# Designing a minibinder for a bacterial thioredoxin domain protein

The starting design is a 63-residue minibinder that lays its first two helices, and the loop between them, against a bacterial thioredoxin domain-containing protein. All structures here are computed, and every effect on binding comes from calculation rather than experiment.

Target: MLIQKNLKCLFILLGLLLTAGCAKKAPLAPGDLAPDFRLNTIDNKRFYLNEHAGKVVMLNFWAPWCSVCKTEMVHLEKIYTKYKNNGFVLAGINTEEQDVDGAKVIAQEYRLTYPVLTDSKTRTVKLYGVEVLPHTVLIDRKQKVRFIHSGFKESDIRIITEEIELLLKEEK

Starting design: QEPTEEELEEMLRNMLEILELFEKTGIGNAETIRRYRRRYPRYYRLYRRRFPDKDTSPFRAIQ

Computed backbone of the complex, before any changes:
Amino acid sequence: MLIQKNLKCLFILLGLLLTAGCAKKAPLAPGDLAPDFRLNTIDNKRFYLNEHAGKVVMLNFWAPWCSVCKTEMVHLEKIYTKYKNNGFVLAGINTEEQDVDGAKVIAQEYRLTYPVLTDSKTRTVKLYGVEVLPHTVLIDRKQKVRFIHSGFKESDIRIITEEIELLLKEEK
Amino acid sequence: QEPTEEELEEMLRNMLEILELFEKTGIGNAETIRRYRRRYPRYYRLYRRRFPDKDTSPFRAIQ
Repeated sequence: MLIQKNLKCLFILLGLLLTAGCAKKAPLAPGDLAPDFRLNTIDNKRFYLNEHAGKVVMLNFWAPWCSVCKTEMVHLEKIYTKYKNNGFVLAGINTEEQDVDGAKVIAQEYRLTYPVLTDSKTRTVKLYGVEVLPHTVLIDRKQKVRFIHSGFKESDIRIITEEIELLLKEEK
Repeated sequence: QEPTEEELEEMLRNMLEILELFEKTGIGNAETIRRYRRRYPRYYRLYRRRFPDKDTSPFRAIQ
């Protein structure tokens, strides 16, 4: 009776431990609920991801030292300007720890008009599993991750634009 | 995976650009500027070690 009870607790405990130990968070994938976050803009305004439900959201992870990221920004500003009044939100997230000034100087030099955020504690970059910069995540109106782009090539602009338009056509 | 010569040069140019932008704009405090300068000497030393025959004069002014 005690041995059988201990064996059941061991299996449940072992099952929970194996599940907890084997339940390492899988990499973020299309179809997943976008991990929520709060960051500050370089203008000291709050940005909460969940407040943008009903809109299509692009997250763009970058760093001031990333030349490919800065090449991409020229295109992202055009995309933002084109879609911002049609339910599209773009947030550029500087991944450098405690680097508001780096984000400010680049946003000013590139004349960015979309929200520029700082991931000062590096929590959001880890939450999204970002390994390569630039990194782009497209989130639909239901707060689901739909498309993920790691790195950047000029040919990606057409693909990303088509993805944004697809998501904008979907119902809220 | 080691960066190529071109990748190292691009990283150094980007770090130089950022330091020049801080100076030009007045954005950034002394601590920010020191953080950026600390990154640059490491890449510069790596570049010199990997490509000892290359002209490094474009990058010397950052020290």

On the binder's helix 1, E10 hydrogen-bonds to target S67, while N14 and M15 lie against target W65. Both N14 and E17 reach target K70, the first by a hydrogen bond and the second by a salt bridge. Further along, binder I18, L21, F22 and the loop residue I27 cover target P64 and the helix running from D101 to E109, and binder K24 pairs with target E109. Helix 2 is more polar in its contacts: T32, R35, Y36 and R39 engage target D101, Q98, D99 and E96, respectively.

Each trial mutates the parent, meaning the best design so far, and is compared with it. All mutations are in the binder.

1. Under E17Y, Y36S and R39M, the predicted affinity moves downward. In the parent, E17 and R39 form salt bridges with target K70 and E96, and Y36 rests on target P64 and hydrogen-bonds to target D99. The mutations remove both charges and replace the ring at 36 with a much shorter side chain. The variant cannot be placed reliably on the target, so its contacts are unknown and no single mutation can be blamed. The parent stays.

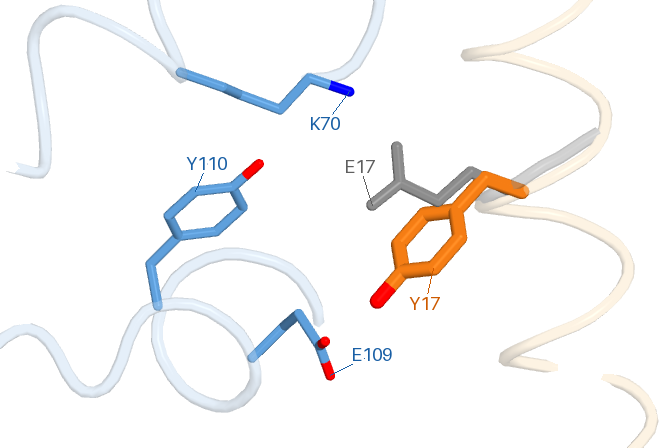
E17Y near target K70, E109 and Y110, overlaid on the parent's pose, with the old side chain gray, the new one orange and target residues blue. Only one of the repeated predictions is pictured each time, with dashes for its possible hydrogen bonds; the text follows the consensus of the predictions, so the two can differ.

2. For I18A with G28D, the predicted outcome is a loss of affinity. I18, on helix 1, sits against target P64 and I106, while G28 in the loop only grazes target D101. Alanine would leave that hydrophobic patch less covered, and aspartate would put one negative charge near another. Either could matter, but the modelled complex is too uncertain to say, and both are dropped.

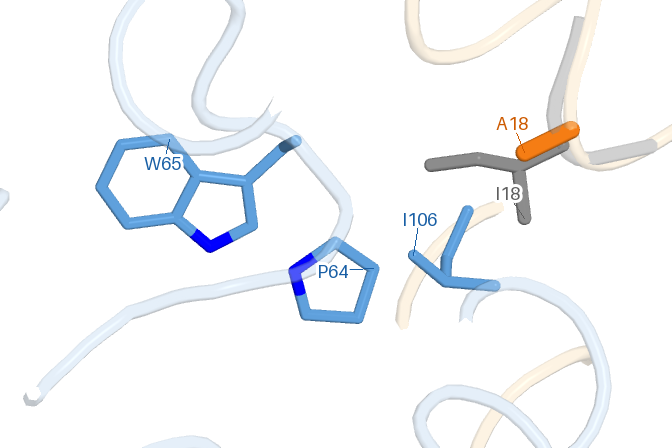
I18A overlaid on the parent's pose, with target P64, W65 and I106.

3. E17R, R35M and R39N together seem to diminish the predicted affinity. The charge facing target K70 is reversed, and helix 2 gives up two arginines: R35, which hydrogen-bonds to the backbone of target Q98, and R39, which pairs with target E96. No dependable pose emerges. Removing positive charge beside this acidic loop is a plausible cost, though the trial does not separate the three mutations. None is kept.

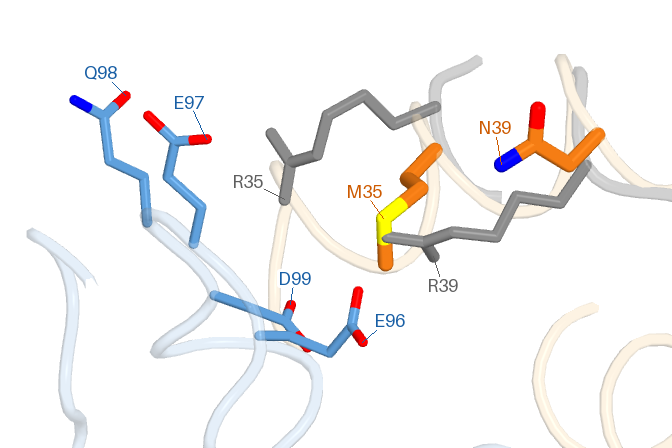
R35M and R39N overlaid on the parent's pose, beside target E96, E97, Q98 and D99.

4. Here Q1P, E17R and T32S raise predicted binding. Position 17 changes partners, leaving target K70 for a salt bridge with target E109. S32 keeps the threonine's hydrogen bond to target D101, and position 1 has no lasting contact before or after. Elsewhere, binder M11 settles on target W65 and binder N14 gains a hydrogen bond to target S67. The new salt bridge is an appealing explanation but is not tested alone. E17R is at least tolerable, which casts suspicion on the helix 2 mutations in trial 3. This variant becomes the parent.

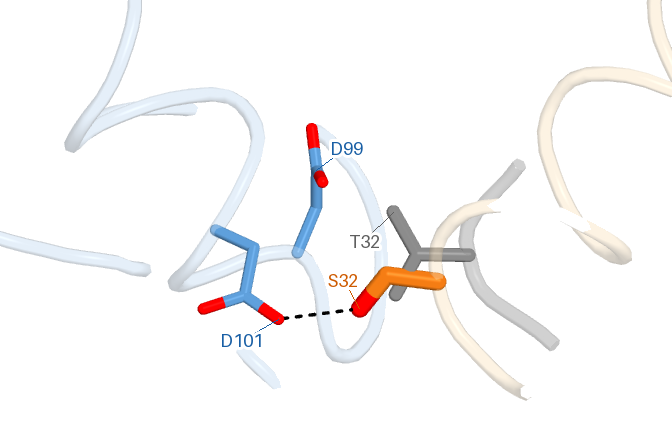
T32S with target D99 and D101.

5. M11L with L21N is flagged for a large predicted loss of affinity. Both sit on helix 1, where M11 contacts target W65 and L21 lies across target V105 and E109. Leucine is less flexible than methionine, and asparagine brings a polar amide to a valine surface. The second looks the harsher change, but with no credible pose that remains an inference. The parent is unchanged.

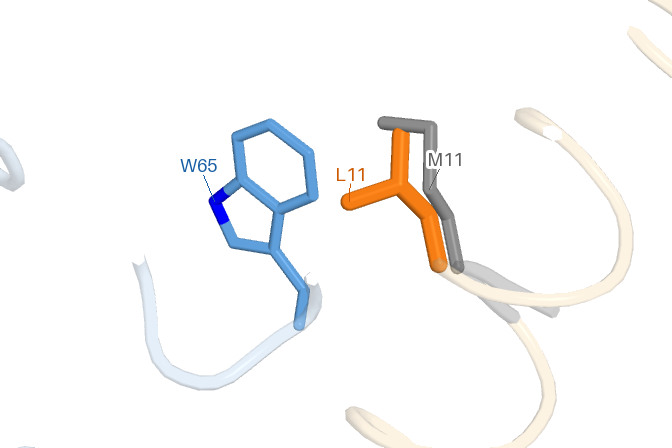
M11L overlaid on the parent's pose, next to target W65.

6. Given Y36W and R39E, the model would expect much diminished binding. Tryptophan is bulkier than Y36, which fits against target D99 and G102, and it lacks the hydroxyl that bonds to D99. Glutamate at 39 would face target E96 with a like charge where there was a salt bridge. The variant finds no convincing placement, and the pair is discarded.

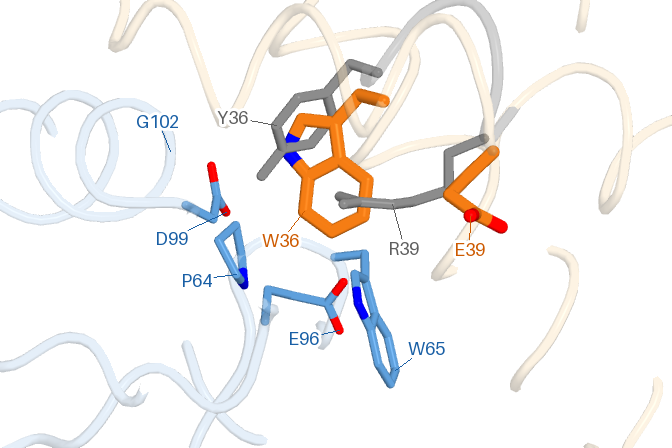
Y36W and R39E overlaid on the parent's pose, among target P64, W65, E96, D99 and G102.

7. Under L21M alone, the computed affinity moves sharply downward. The parent's leucine covers target V105 and E109, and with methionine the binding mode becomes uncertain. Since both residues are hydrophobic and similar in size, the site probably depends on leucine's branched shape. L21 stays.

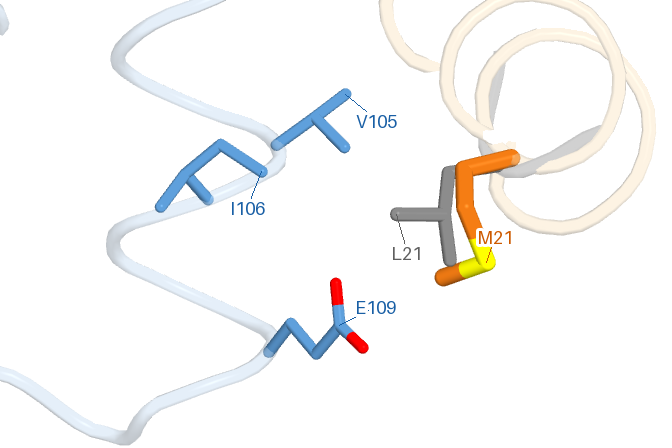
L21M with target V105, I106 and E109.

8. For E10D, the predicted outcome is a gain of affinity. The mutation shortens an acidic side chain on helix 1 by one carbon and keeps its charge. In this parent E10 only brushes target W65 and S67, and D10 does the same, so the contacts do not explain the gain. D10 is carried forward.

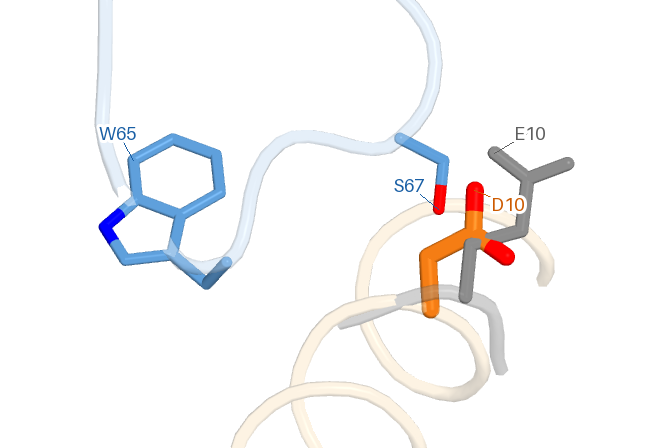
E10D beside target W65 and S67.

9. R35A with Y36K seems to diminish the predicted affinity greatly. Alanine cannot reproduce the side-chain bond from R35 to the target Q98 backbone. Lysine could in principle pair with target D99, but it lacks the flat ring that Y36 sets against that residue. The complex is not modelled with confidence, which suggests that merely keeping a positive charge in this part of helix 2 is insufficient. Neither mutation is retained.

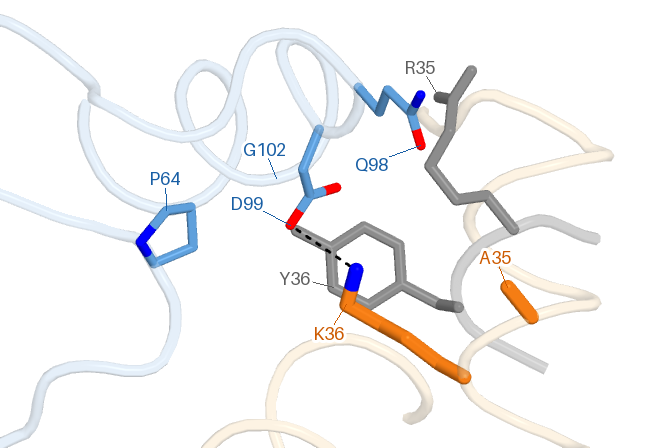
Y36K and R35A with target P64, Q98, D99 and G102.

10. Here N14D lowers predicted binding by a large margin. The parent's N14 lies against target W65 and hydrogen-bonds to its backbone and to target S67 and K70. D14 exchanges all of this for one salt bridge with K70, while binder D10 moves against target S67. Asparagine can both donate and accept hydrogen bonds, whereas aspartate only accepts them and is costlier to strip of water. The salt bridge apparently does not make up the difference, and N14 stays.

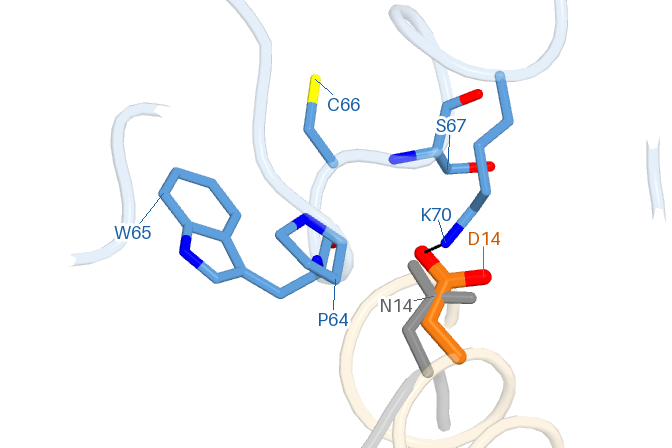
N14D with target P64, W65, C66, S67 and K70.

11. L21F with R35M is flagged for a steep drop in predicted affinity. Phenylalanine puts a rigid ring where leucine meets target V105 and E109, and methionine lacks the donor groups that R35 offers the target Q98 backbone. No trustworthy pose is available. The result fits the shape sensitivity seen at position 21, though R35M may contribute. The parent stands.

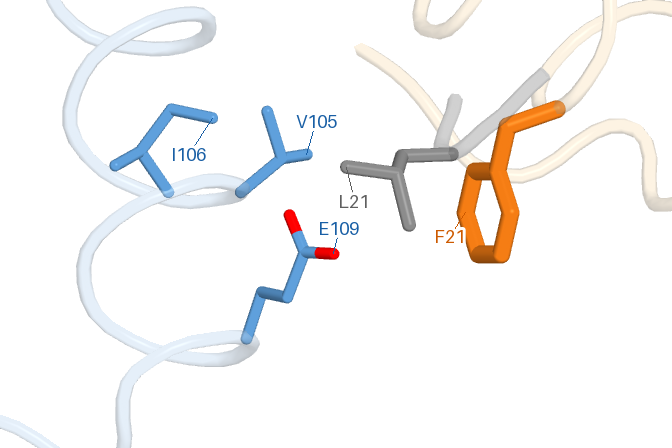
L21F overlaid on the parent's pose, with target V105, I106 and E109.

12. Given N14D and N29K, the model would expect binding that is far weaker. This time D14 stays against target W65, bonds to the backbone of target S67 and pairs with target K70, but it again loses the hydrogen bond to the W65 backbone. In the binder's loop, K29 keeps the bond to target D101, which runs through its own backbone and needs no particular side chain. Added contacts from binder D10, I18 and R35 bring no rescue. Trial 10 makes D14 the likely cause, and both mutations are dropped.

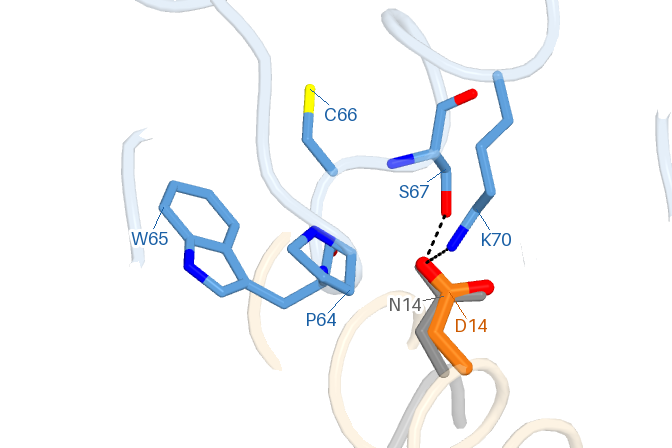
N14D among target P64, W65, C66, S67 and K70.

13. Under N14K and R35F, the predicted affinity moves far downward. Lysine replaces a compact hydrogen-bonding residue with a long positive one close to target K70. Phenylalanine at 35 has no side-chain donor for the target Q98 backbone. The variant's position on the target is unresolved, so the two possible costs cannot be separated. The parent is kept.

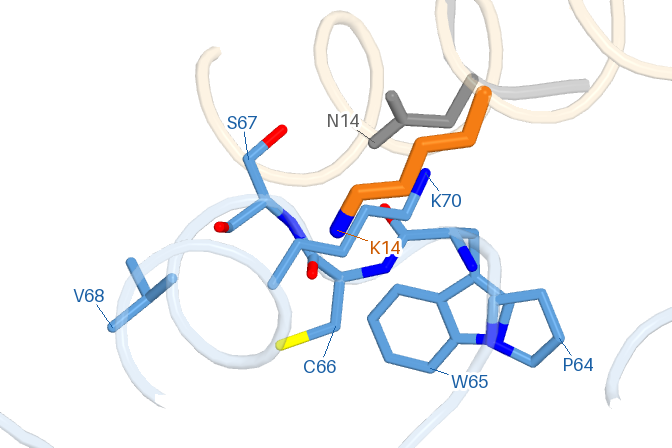
N14K overlaid on the parent's pose, near target W65, S67, V68 and K70.

14. For M15L with L16G, the predicted outcome is improved affinity. Neither helix 1 residue holds a steady target contact in the parent. Afterwards L15 lightly touches target W65, and G16 still makes no contact. Binder D10 gains a hydrogen bond to target S67, and contact with target G102 passes from binder F22 to Y36. A small resettling of the binder may be responsible, but the contacts give no clear reason, and glycine usually destabilizes a helix. Both mutations enter the parent.

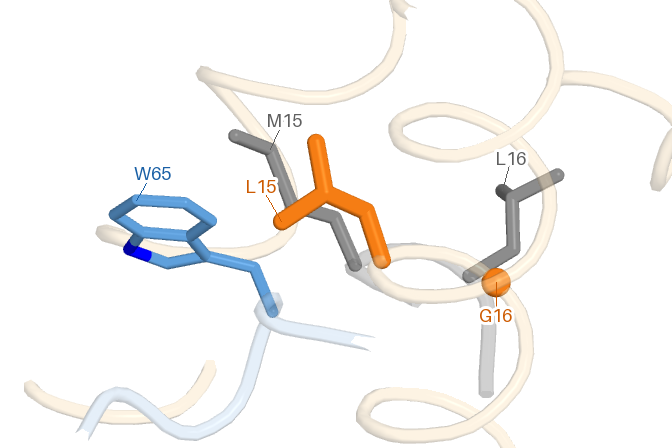
M15L and L16G with target W65.

15. N14S with S32T seems to enhance the predicted affinity. S14 gives up the asparagine's hydrogen bonds to target S67 and K70, but stays against target W65 and bonds to its backbone. T32, the starting residue restored, loses the hydrogen bond to target D101 and only skims its surroundings. Binder D10, F22 and I27 add contacts with target S67, G102 and D101, respectively, while binder Y36 leaves G102. A small neutral hydroxyl may suit the space beside W65, although neither mutation is isolated. This variant is the new parent.

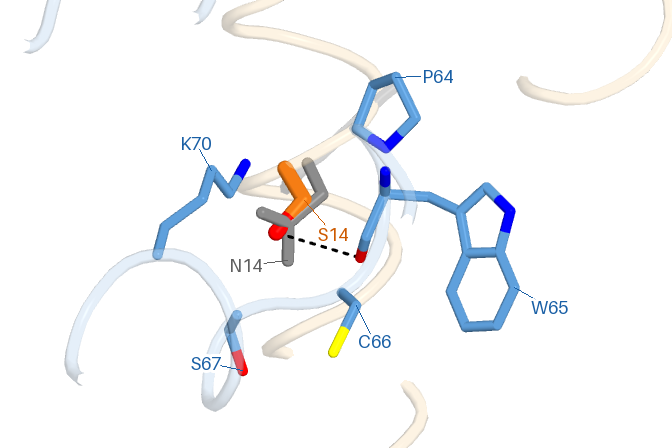
N14S with target P64, W65, C66, S67 and K70.

16. Here S14D lowers predicted binding substantially. D14 touches target W65 and S67, bonds to the S67 backbone and forms a salt bridge with target K70, and binder Y36 gains contact with target P64. The serine's hydrogen bond to the W65 backbone disappears, however. As with the earlier aspartates, losing that bond or enclosing a charge probably outweighs the new interactions. S14 stays.

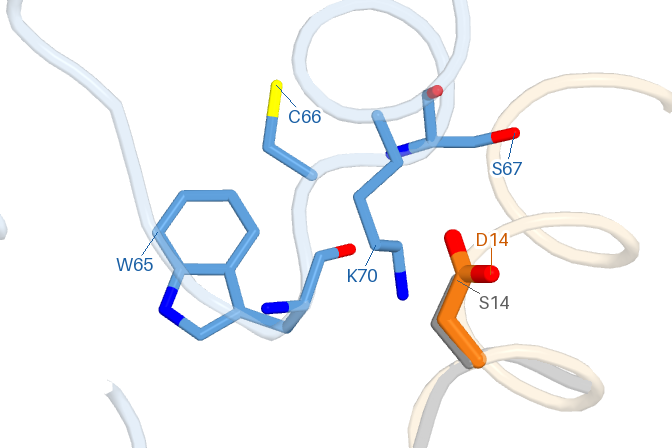
S14D beside target W65, C66, S67 and K70.

17. S14D with I18V is flagged for a major loss of predicted affinity. D14 again pairs with target K70 and bonds to the backbone of target S67 instead of W65. V18, one carbon smaller than isoleucine, keeps the contact with target P64. Because S14D alone already causes a large predicted loss, the trial shows only that valine does not compensate. Neither is adopted.

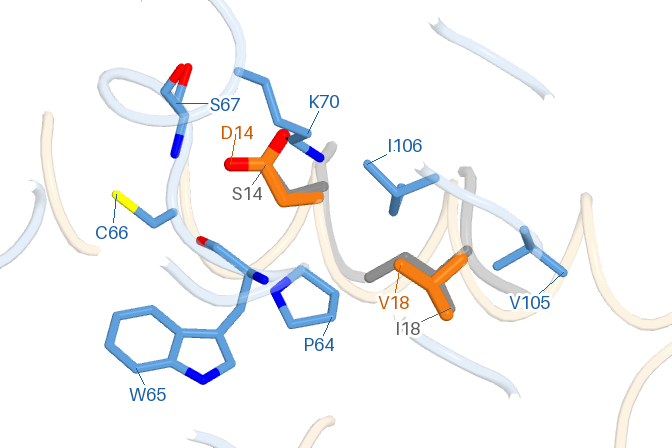
S14D and I18V with target P64, W65, S67, K70, V105 and I106.

18. Given L21I, F22I and R35W, the model would expect severely diminished binding. L21 and F22 both rest on target V105, with F22 also covering target D101 and G102. Isoleucine moves the branch point at 21 and removes the broad ring at 22, while tryptophan replaces the flexible arginine that reaches the target Q98 backbone. The variant has no well-defined pose, leaving all three as suspects. The parent stays.

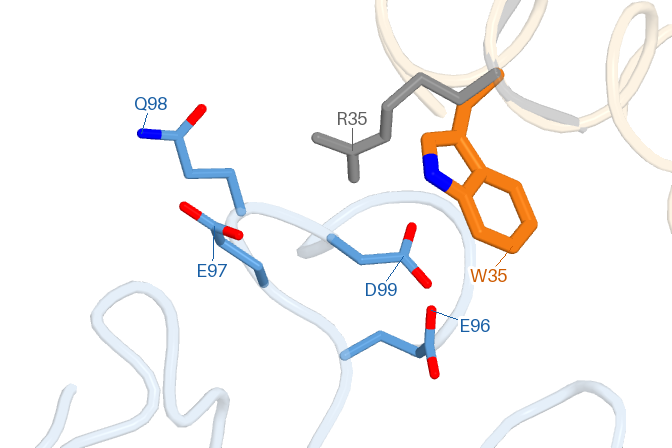
R35W overlaid on the parent's pose, with target E96, E97, Q98 and D99.

The best design overall comes from trial 15. It carries Q1P, E10D, N14S, M15L, L16G and E17R, with position 32 back at threonine. Its interface is modelled with confidence, and it is predicted to bind far better than the starting design.

Final design: PEPTEEELEDMLRSLGRILELFEKTGIGNAETIRRYRRRYPRYYRLYRRRFPDKDTSPFRAIQ

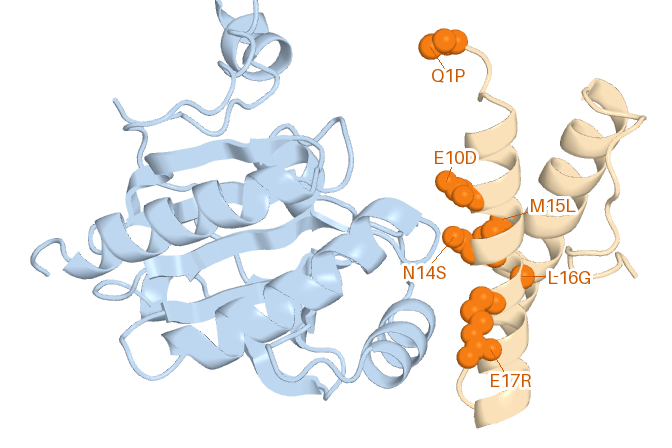
The whole final complex, with the target pale blue, the binder pale orange and side chains that differ from the start shown as orange spheres.

Around target W65, the predictions favor hydrophobic side chains at binder positions 11 and 15, aspartate over glutamate at 10, and a small, neutral hydrogen-bond donor at 14. Serine fills that role in the best design. Aspartate at 14 is predicted to weaken binding in every setting tried, despite its salt bridge to target K70.

Over target P64 and the helix containing V105, the predictions favor keeping the hydrophobic surface of binder I18, L21, F22 and I27. The clearest case is L21, where even methionine is costly. At the edge of this patch, binder R17 pairs with target E109, and in the loop binder N29 hydrogen-bonds to target D101.

Along the acidic target loop from E96 to D99, the predictions favor R35, Y36 and R39 on the binder. Every variant that alters them fares worse, though always with several mutations at once, so their individual worth is uncertain. The changes to avoid are a charge at 14, a different shape at 21, and loss of the arginines and tyrosine that face this loop.